How does a small helical protein grip a surface that is part grease and part charge? Our target is a non-specific serine/threonine protein kinase from Suillus fuscotomentosus, and the site is a helix rich in leucine and valine, dotted with acids and flanked by loops. A binder has to cover the hydrocarbon while paying for any water it strips from the polar groups.

The target sequence: MDKVPVRVDGRFRLGDILESGSYTVVYRAQNIIKDVAVAVKLEPIAHSSSVQREYNILKHLEGSVGIPCVIWFGRESMYHALVLDLLGPSLHNLFLAHNQKFSLNMVVNIGDQLLSHLEYIHSHNYVHGDIKPQNVVVGLGNLKDTAFIIDSLWSPHFEYLLGCIMSIEVEA

The starting design, a 63-residue minibinder: MDDDDEDLESLIEYLKYTREKYKDYLSPSFFKYFKRVFILLFKLFFGDVDEDFVEEFVEDFLD

Modelled complex:
Amino acid sequence: MDKVPVRVDGRFRLGDILESGSYTVVYRAQNIIKDVAVAVKLEPIAHSSSVQREYNILKHLEGSVGIPCVIWFGRESMYHALVLDLLGPSLHNLFLAHNQKFSLNMVVNIGDQLLSHLEYIHSHNYVHGDIKPQNVVVGLGNLKDTAFIIDSLWSPHFEYLLGCIMSIEVEA
Amino acid sequence: MDDDDEDLESLIEYLKYTREKYKDYLSPSFFKYFKRVFILLFKLFFGDVDEDFVEEFVEDFLD
């Protein structure tokens, strides 16, 4: 295992591991200048480019509610590092905390947000491959009622455009 | 909950409204993601339910 840097971009001090995958590890980190917490995703440069690809997609989609904001992307030592806003608990965790049930108003609100996010993502020719309660989180503080779709299983889906075109021609 | 039937009826009306709103996005590729959201919403509403039952209900609803 290559030595993990203590800091990223000089200002993000790495802390506890939040999630660990095959080639990527997500850390809770502290912006030591602004004194706020962030998430840092590291992937060895010698390996795949999945973090680079996630950065490119998130930058393409940025500016929409429910898409995590990219704070920084770059090279740190032997890693690509992607710095994102730290978000709150997943719907799965909230479900456990709320005695396994959400009110109808919460369900409708979450549904409206998720469908709006998917429409936005799909209109930019991307898909999210794994929609489940563990992959939907809420924000922190003022954003605690805002749903975010997380996890980097993004892929281009050009077939959406072709399928839509074929459907329109048949129905017309 | 004494209002279970009323809440279920309201959820069904929401799903019908949503299906109509997104009808232009019901290509085969989009349909599976739309279905996944509906399954997620049912699991959040009903709690710990059989995923196969919810999937069958959602498929019948969308057909």
């Amino acid at each position: 295992m290559d030595k993990v840097p203590v800091r990223v971009d000089g200002r993000f001090r790495l802390g506890d591991i939040l999630e660990s995958g095959s080639y990527t590890v997500v850390y809770r980190a502290q912006n030591i200048i602004k004194d706020v917490a962030v998430a840092v995703k590291l992937e060895p440069i010698a390996h795949s480019s999945s973090v680079q690809r996630e950065y490119n997609i998130l930058k393409h989609l940025e500016g929409s509610v429910g898409i995590p904001c990219v704070i920084w992307f770059g090279r740190e030592s032997m890693y690509h590092a992607l710095v994102l806003d730290l978000l709150g608990p997943s719907l799965h965790n909230l479900f456990l905390a709320h005695n396994q049930k959400f009110s109808l108003n919460m369900v409708v609100n979450i549904g409206d947000q998720l469908l709006s996010h998917l429409e936005y993502i799909h209109s930019h020719n991307y898909v999210h491959g794994d929609i489940k309660p563990q992959n939907v989180v809420v924000g922190l503080g003022n954003l605690k009622d805002t749903a975010f779709i997380i996890d980097s299983l993004w892929s281009p889906h050009f077939e959406y455009l072709l399928g839509c075109i074929m459907s329109i021609e048949v129905e017309a | 909950m004494d209002d279970d039937d009323e809440d279920l009826e309201s959820l069904i009306e929401y799903l019908k409204y949503t299906r109509e709103k997104y009808k232009d996005y019901l290509s085969p590729s989009f349909f599976k993601y739309f279905k996944r959201v509906f399954i997620l919403l049912f699991k959040l509403f009903f709690g710990d339910v059989d995923e196969d039952f919810v999937e069958e209900f959602v498929e019948d609803f969308l057909d």

Every structure and every gain or loss in binding here comes from computation, with nothing measured. Residues numbered up to 63 are the binder's, and all higher numbers are the target's.

At the outset, the binder's first helix runs along target residues L104 to E119, while its second stretches from H122 to the loop at F102. Each mutant is made from the best design so far, which we call the parent.

We begin with R36Y and F45P, both in helix 2, and the pair is predicted to impair binding. In the parent, R36 grazes I131 and F45 rests on L104 and V107. The mutant cannot be placed reliably on the target. Proline plausibly disturbs the helix, though we cannot separate its effect from the tyrosine's.

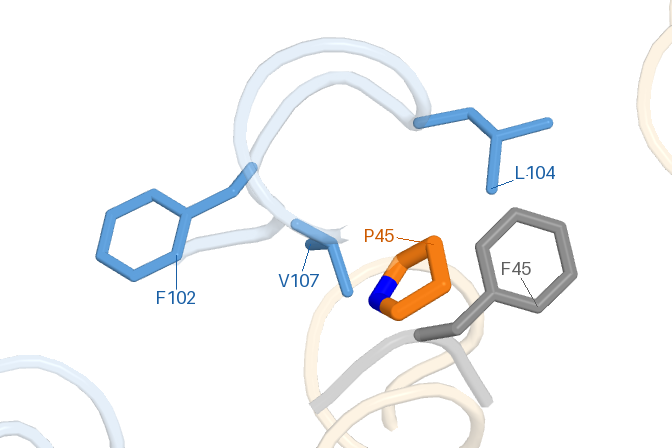
F45P beside F102, L104 and V107, with the old side chain gray, the new one orange and target residues blue. Each close-up shows one of several predicted models, with close polar atoms joined by dashes; a bond that most other predictions lack is treated as absent in the text.

Next come Y14W in helix 1 and E59N in helix 3, and this mutant is expected to be a stronger binder. Tryptophan keeps the tyrosine's contact with V108 and a hydrogen bond to D112, and spreads onto G111 and L115. Position 59 has no lasting contact either way, so the larger ring is the likelier cause, although it is not tested alone. Both mutations are carried forward.

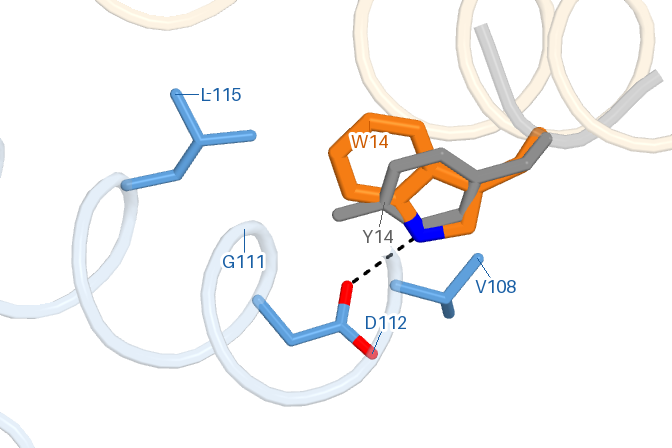
Y14W with target residues V108, G111, D112 and L115.

Combining S29N and F45I, at opposite ends of helix 2, is predicted to destabilize the complex. Position 29 merely trades a faint touch on H157 and Y160 for one on V127. Isoleucine at 45 holds V107 but gives up L104, as does the binder's D7, so uncovering that leucine may be the cost.

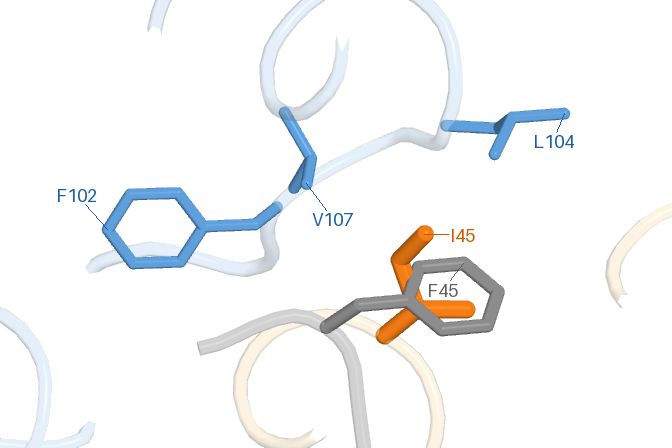
F45I with target residues F102, L104 and V107.

The helix 2 mutant with F30Y and F34N is inferior by the score. F30 lies against H122, which tyrosine only brushes. F34 covers L115 and L118, whereas asparagine hardly reaches L115. A small amide seems a poor partner for leucines, but either mutation could be responsible.

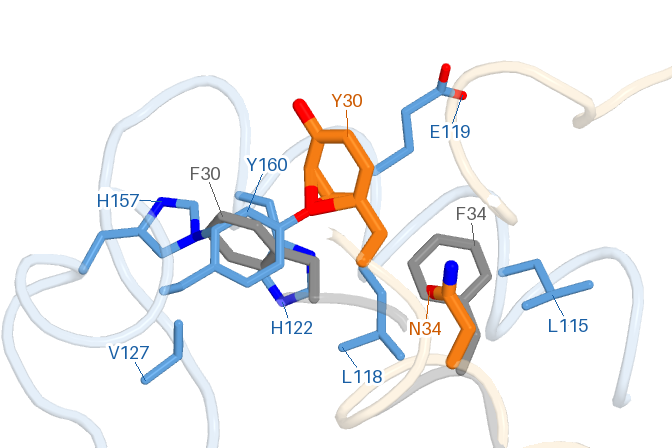
F30Y and F34N with target residues including L115, L118, H122 and Y160.

Y22N in helix 1, together with Y33T in helix 2, is predicted to be harmful. The ring of Y22 spans L115 and E119, and asparagine holds neither. Threonine at 33 stays on H122 and exchanges V127 for L118. The binder's F38 also leaves L115, suggesting that thinner cover there contributes.

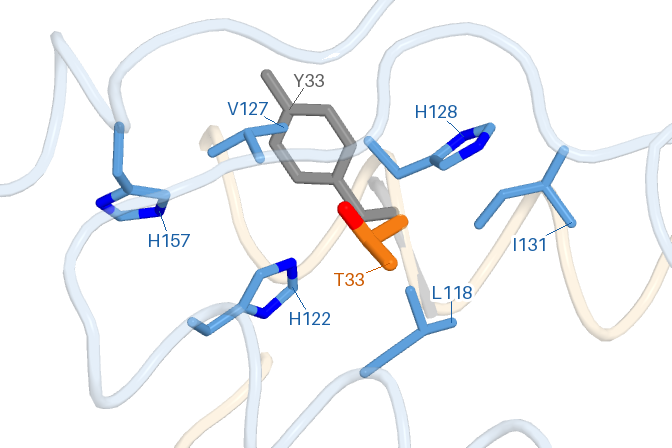
Y33T with target residues including L118, H122 and V127.

Now take R36Q alone, which is expected to give a weaker binder. Glutamine actually sits closer against I131 than arginine does, and S29 gains a hydrogen bond to E159. The local contacts therefore don't explain the result, though elsewhere Y33 loses H122 and F38 loses L115.

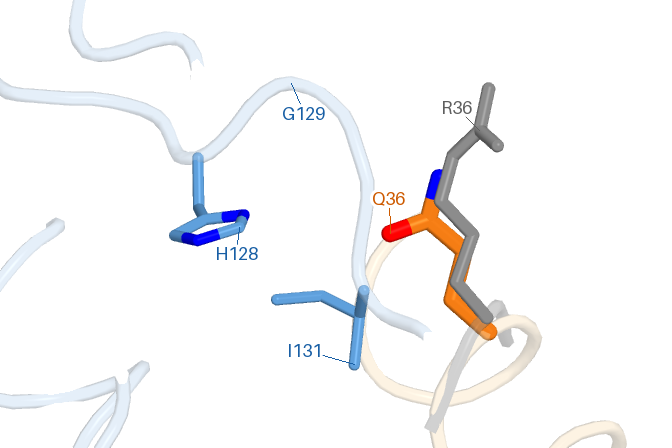
R36Q with target residues H128, G129 and I131.

D4E, near the start of helix 1, is predicted to impair binding. Aspartate just skims K101, and glutamate, with the same charge, finds no steady partner. So small a difference offers no clear explanation.

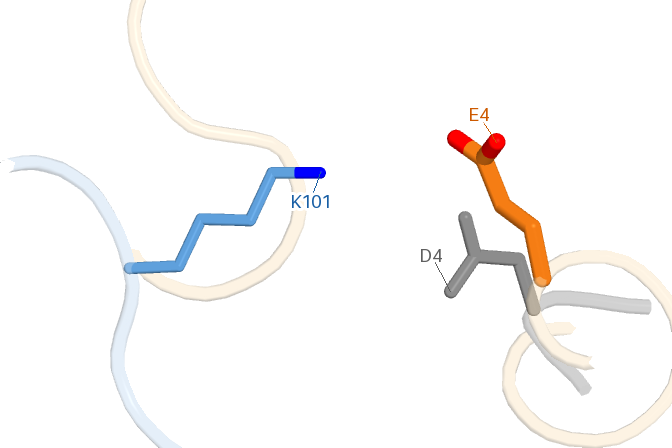
D4E with target residue K101.

With F30N and L40F in helix 2, we get a mutant that is inferior by the score. Phenylalanine at 40 leaves I131, keeps K132 and P133, and reaches L91, L114 and V136. Meanwhile, asparagine at 30 nearly lets go of H122. Losing one ring may outweigh adding the other, or the new ring may fit badly.

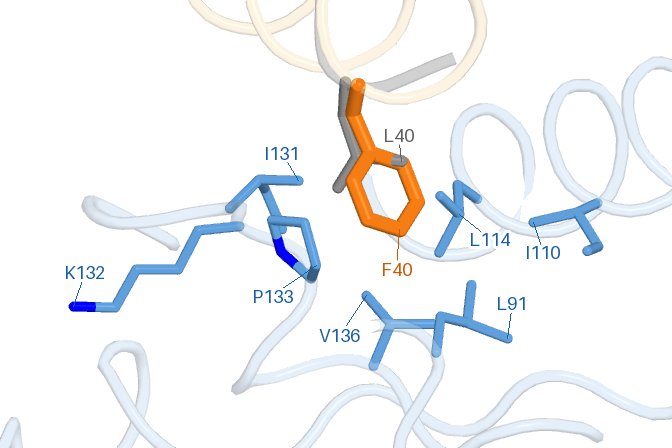
L40F with target residues including L91, L114, K132, P133 and V136.

L40M by itself is predicted to improve binding. Methionine retains leucine's contacts with the target loop at I131, K132 and P133, and extends to V136 on a strand. Its flexible, unbranched chain probably lets it reach farther into this hydrophobic recess without leaving the loop. This mutant becomes the parent.

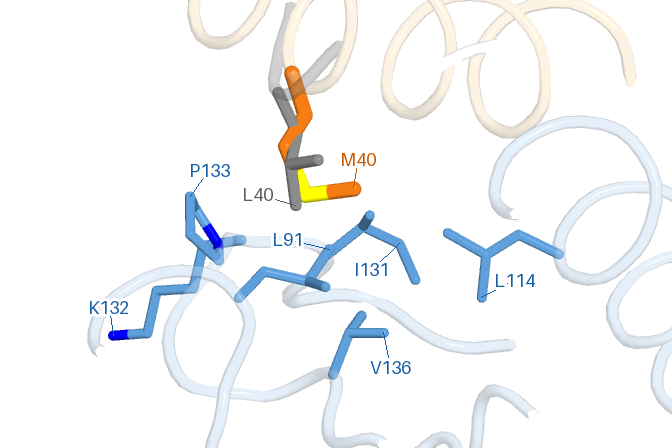
L40M with target residues including I131, K132, P133 and V136.

F45I returns, now alone, and is predicted to destabilize the complex. Phenylalanine covers S103, L104 and V107, while isoleucine reaches only V107, and D7 again loses L104. This time we can assign the penalty to position 45, where a broad ring apparently serves better than a compact, branched chain.

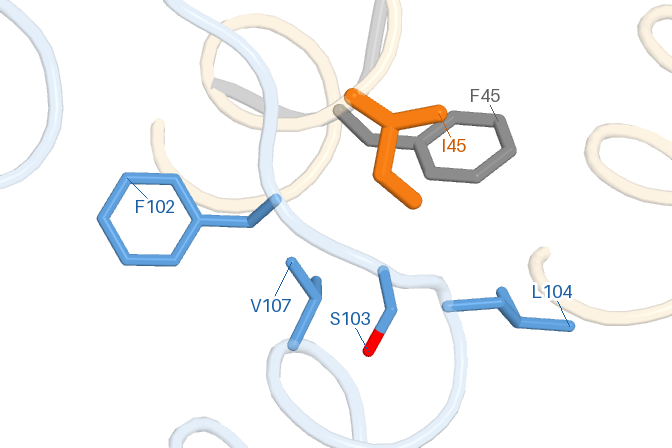
F45I with target residues F102, S103, L104 and V107.

Y33D is predicted to be harmless, leaving binding about where it was. Tyrosine leans on H122 and V127. Aspartate gives up V127, touches L118 and H128, and forms hydrogen bonds to H122 and the backbone of H128 and G129. Those bonds may just repay the lost ring and the cost of taking a charge out of water. We keep the parent.

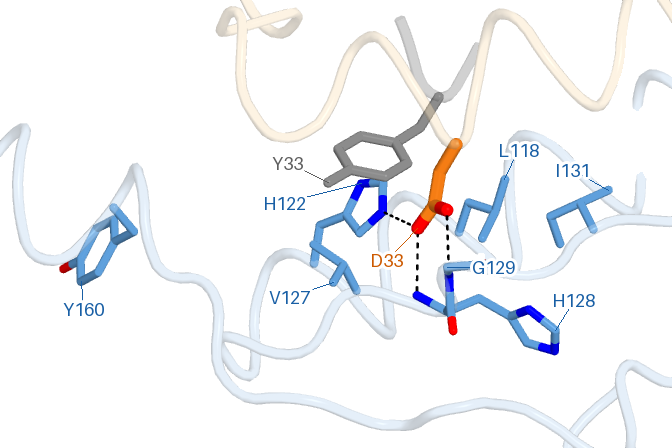
Y33D with target residues including H122, V127, H128 and G129.

The opposite charge, Y33R, is predicted to impair binding severely. Arginine abandons H122 and V127 for a salt bridge with E169 and contact with E171, and the whole binder shifts. V37 comes off L114 and L115, and Y22 off E119. The new ion pair seems unable to make up for that disturbed packing.

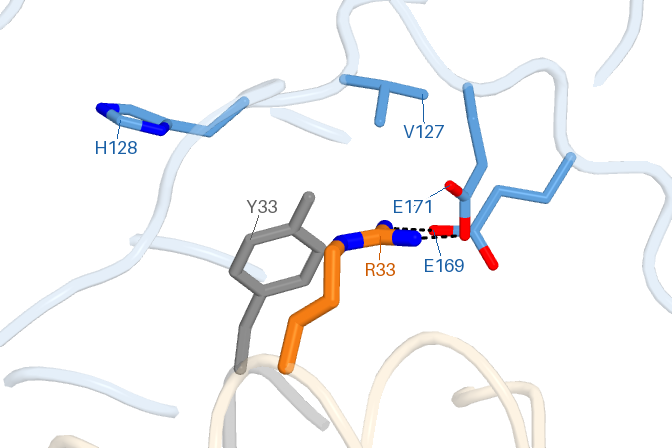
Y33R, with the old binder overlaid on the new pose, near target residues V127, H128, E169 and E171.

F34W enlarges a ring in helix 2, and the mutant is expected to be a weaker binder. Phenylalanine touches L115, L118 and H122, but tryptophan keeps only L115. Its neighbours V37 and F38 lose L118 and L115 respectively, as though the indole is too bulky to settle here.

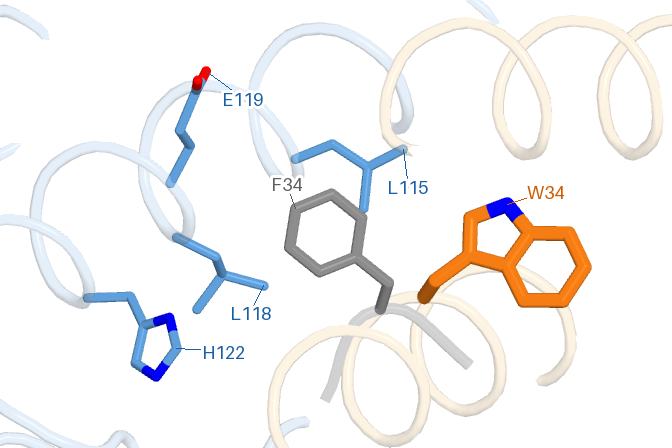
F34W with target residues L115, L118, E119 and H122.

L41Y, further along that helix, is predicted to be very harmful. Leucine nestles against I110 on the target helix, and with tyrosine no trustworthy arrangement of the complex emerges. We have no new contacts to inspect, but a hydroxyl-tipped ring may be too large and polar for this spot.

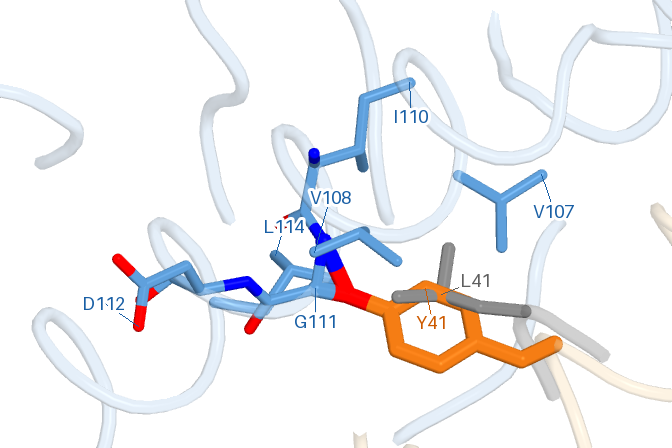
L41Y with target residues including V107, I110, G111 and L114.

Y25F, in the loop between the first two helices, leaves predicted binding essentially unchanged. Removing the hydroxyl costs the hydrogen bond and contact with H122, while the ring stays on E119. That bond seems to be worth little, perhaps because water can replace it. The parent keeps its tyrosine.

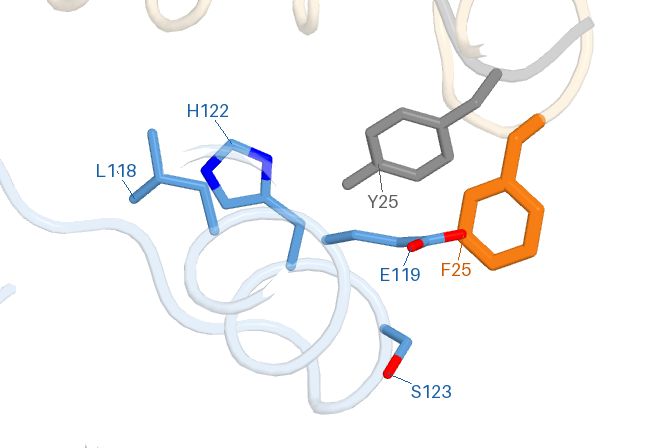
Y25F with target residues L118, E119, H122 and S123.

Together, F38G and F45L in helix 2 are predicted to destabilize the complex. Glycine removes the side chain that meets L115, and it generally loosens helices. Leucine at 45 retains L104 and V107 but loses S103, while D7 and L11 both slip off L104. Either mutation could account for the decline.

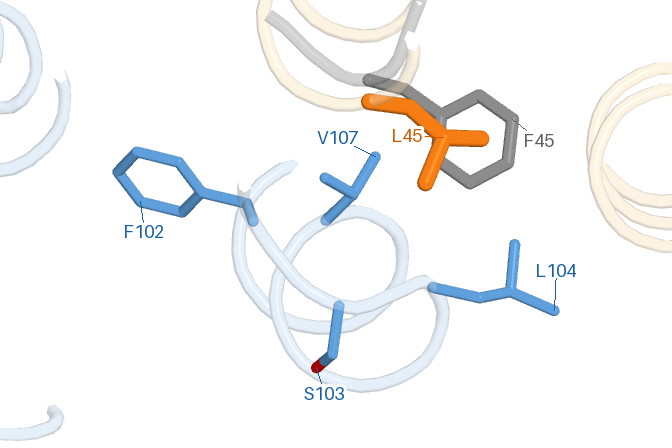
F45L with target residues F102, S103, L104 and V107.

Y33E is predicted to stabilize the complex. Glutamate preserves tyrosine's contacts with H122 and V127, adds L118 and H128, and hydrogen-bonds to H122 and the backbone of H128 and G129. Recall that aspartate makes those same bonds for no net gain. The extra methylene plausibly lets the carboxylate reach its partners while the chain stays against V127. We carry this mutation forward.

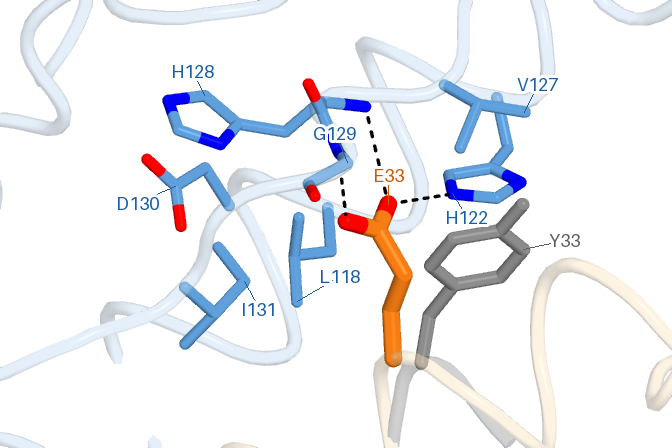
Y33E with target residues including L118, H122, V127, H128 and G129.

From that parent, E33P gives a mutant that is far inferior by the score. Of glutamate's contacts only L118 remains, and its hydrogen bonds are gone. Proline has no polar side chain to offer the target loop, and it probably strains helix 2 as well.

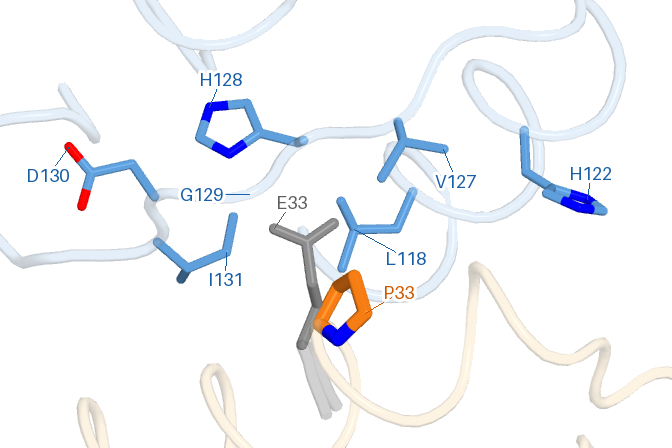
E33P with target residues including L118, H122, H128 and G129.

The best design overall thus carries Y14W, Y33E, L40M and E59N. It is expected to be a far stronger binder than the starting design, and its interface is modelled with confidence.

Its sequence: MDDDDEDLESLIEWLKYTREKYKDYLSPSFFKEFKRVFIMLFKLFFGDVDEDFVEEFVNDFLD

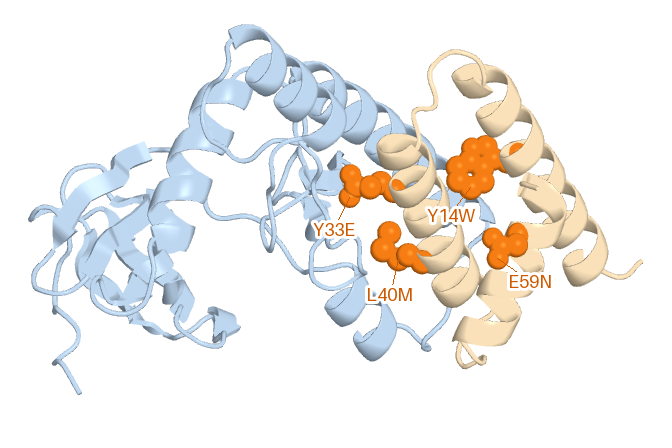
The whole final complex, with the target pale blue, the binder pale orange and the side chains that differ from the start as orange spheres.

So what does this target want from a binder? The predictions favor continuous hydrophobic cover along its helix. Tryptophan at 14 lies over V108 and G111 and bonds to D112, while Y22, F34, V37 and F38 gather around L115. At one end, F45 covers L104 and V107, and L44 makes a backbone hydrogen bond with F102. At the other, F30 rests on L118 and H122. Beside the helix, the predictions favor a flexible methionine at 40, reaching toward V136, and a glutamate at 33, long enough to combine packing with hydrogen bonds to H122 and the loop backbone.

They argue against proline in helix 2, arginine at 33, bulkier rings at 34 or 41, and isoleucine at 45. Trading the rings at 22, 30, 34 or 38 for small residues also looks unfavorable, though that evidence comes only from paired mutations. An added hydrogen bond or salt bridge is no guarantee of better predicted binding: it seems to pay only when the surrounding packing largely survives.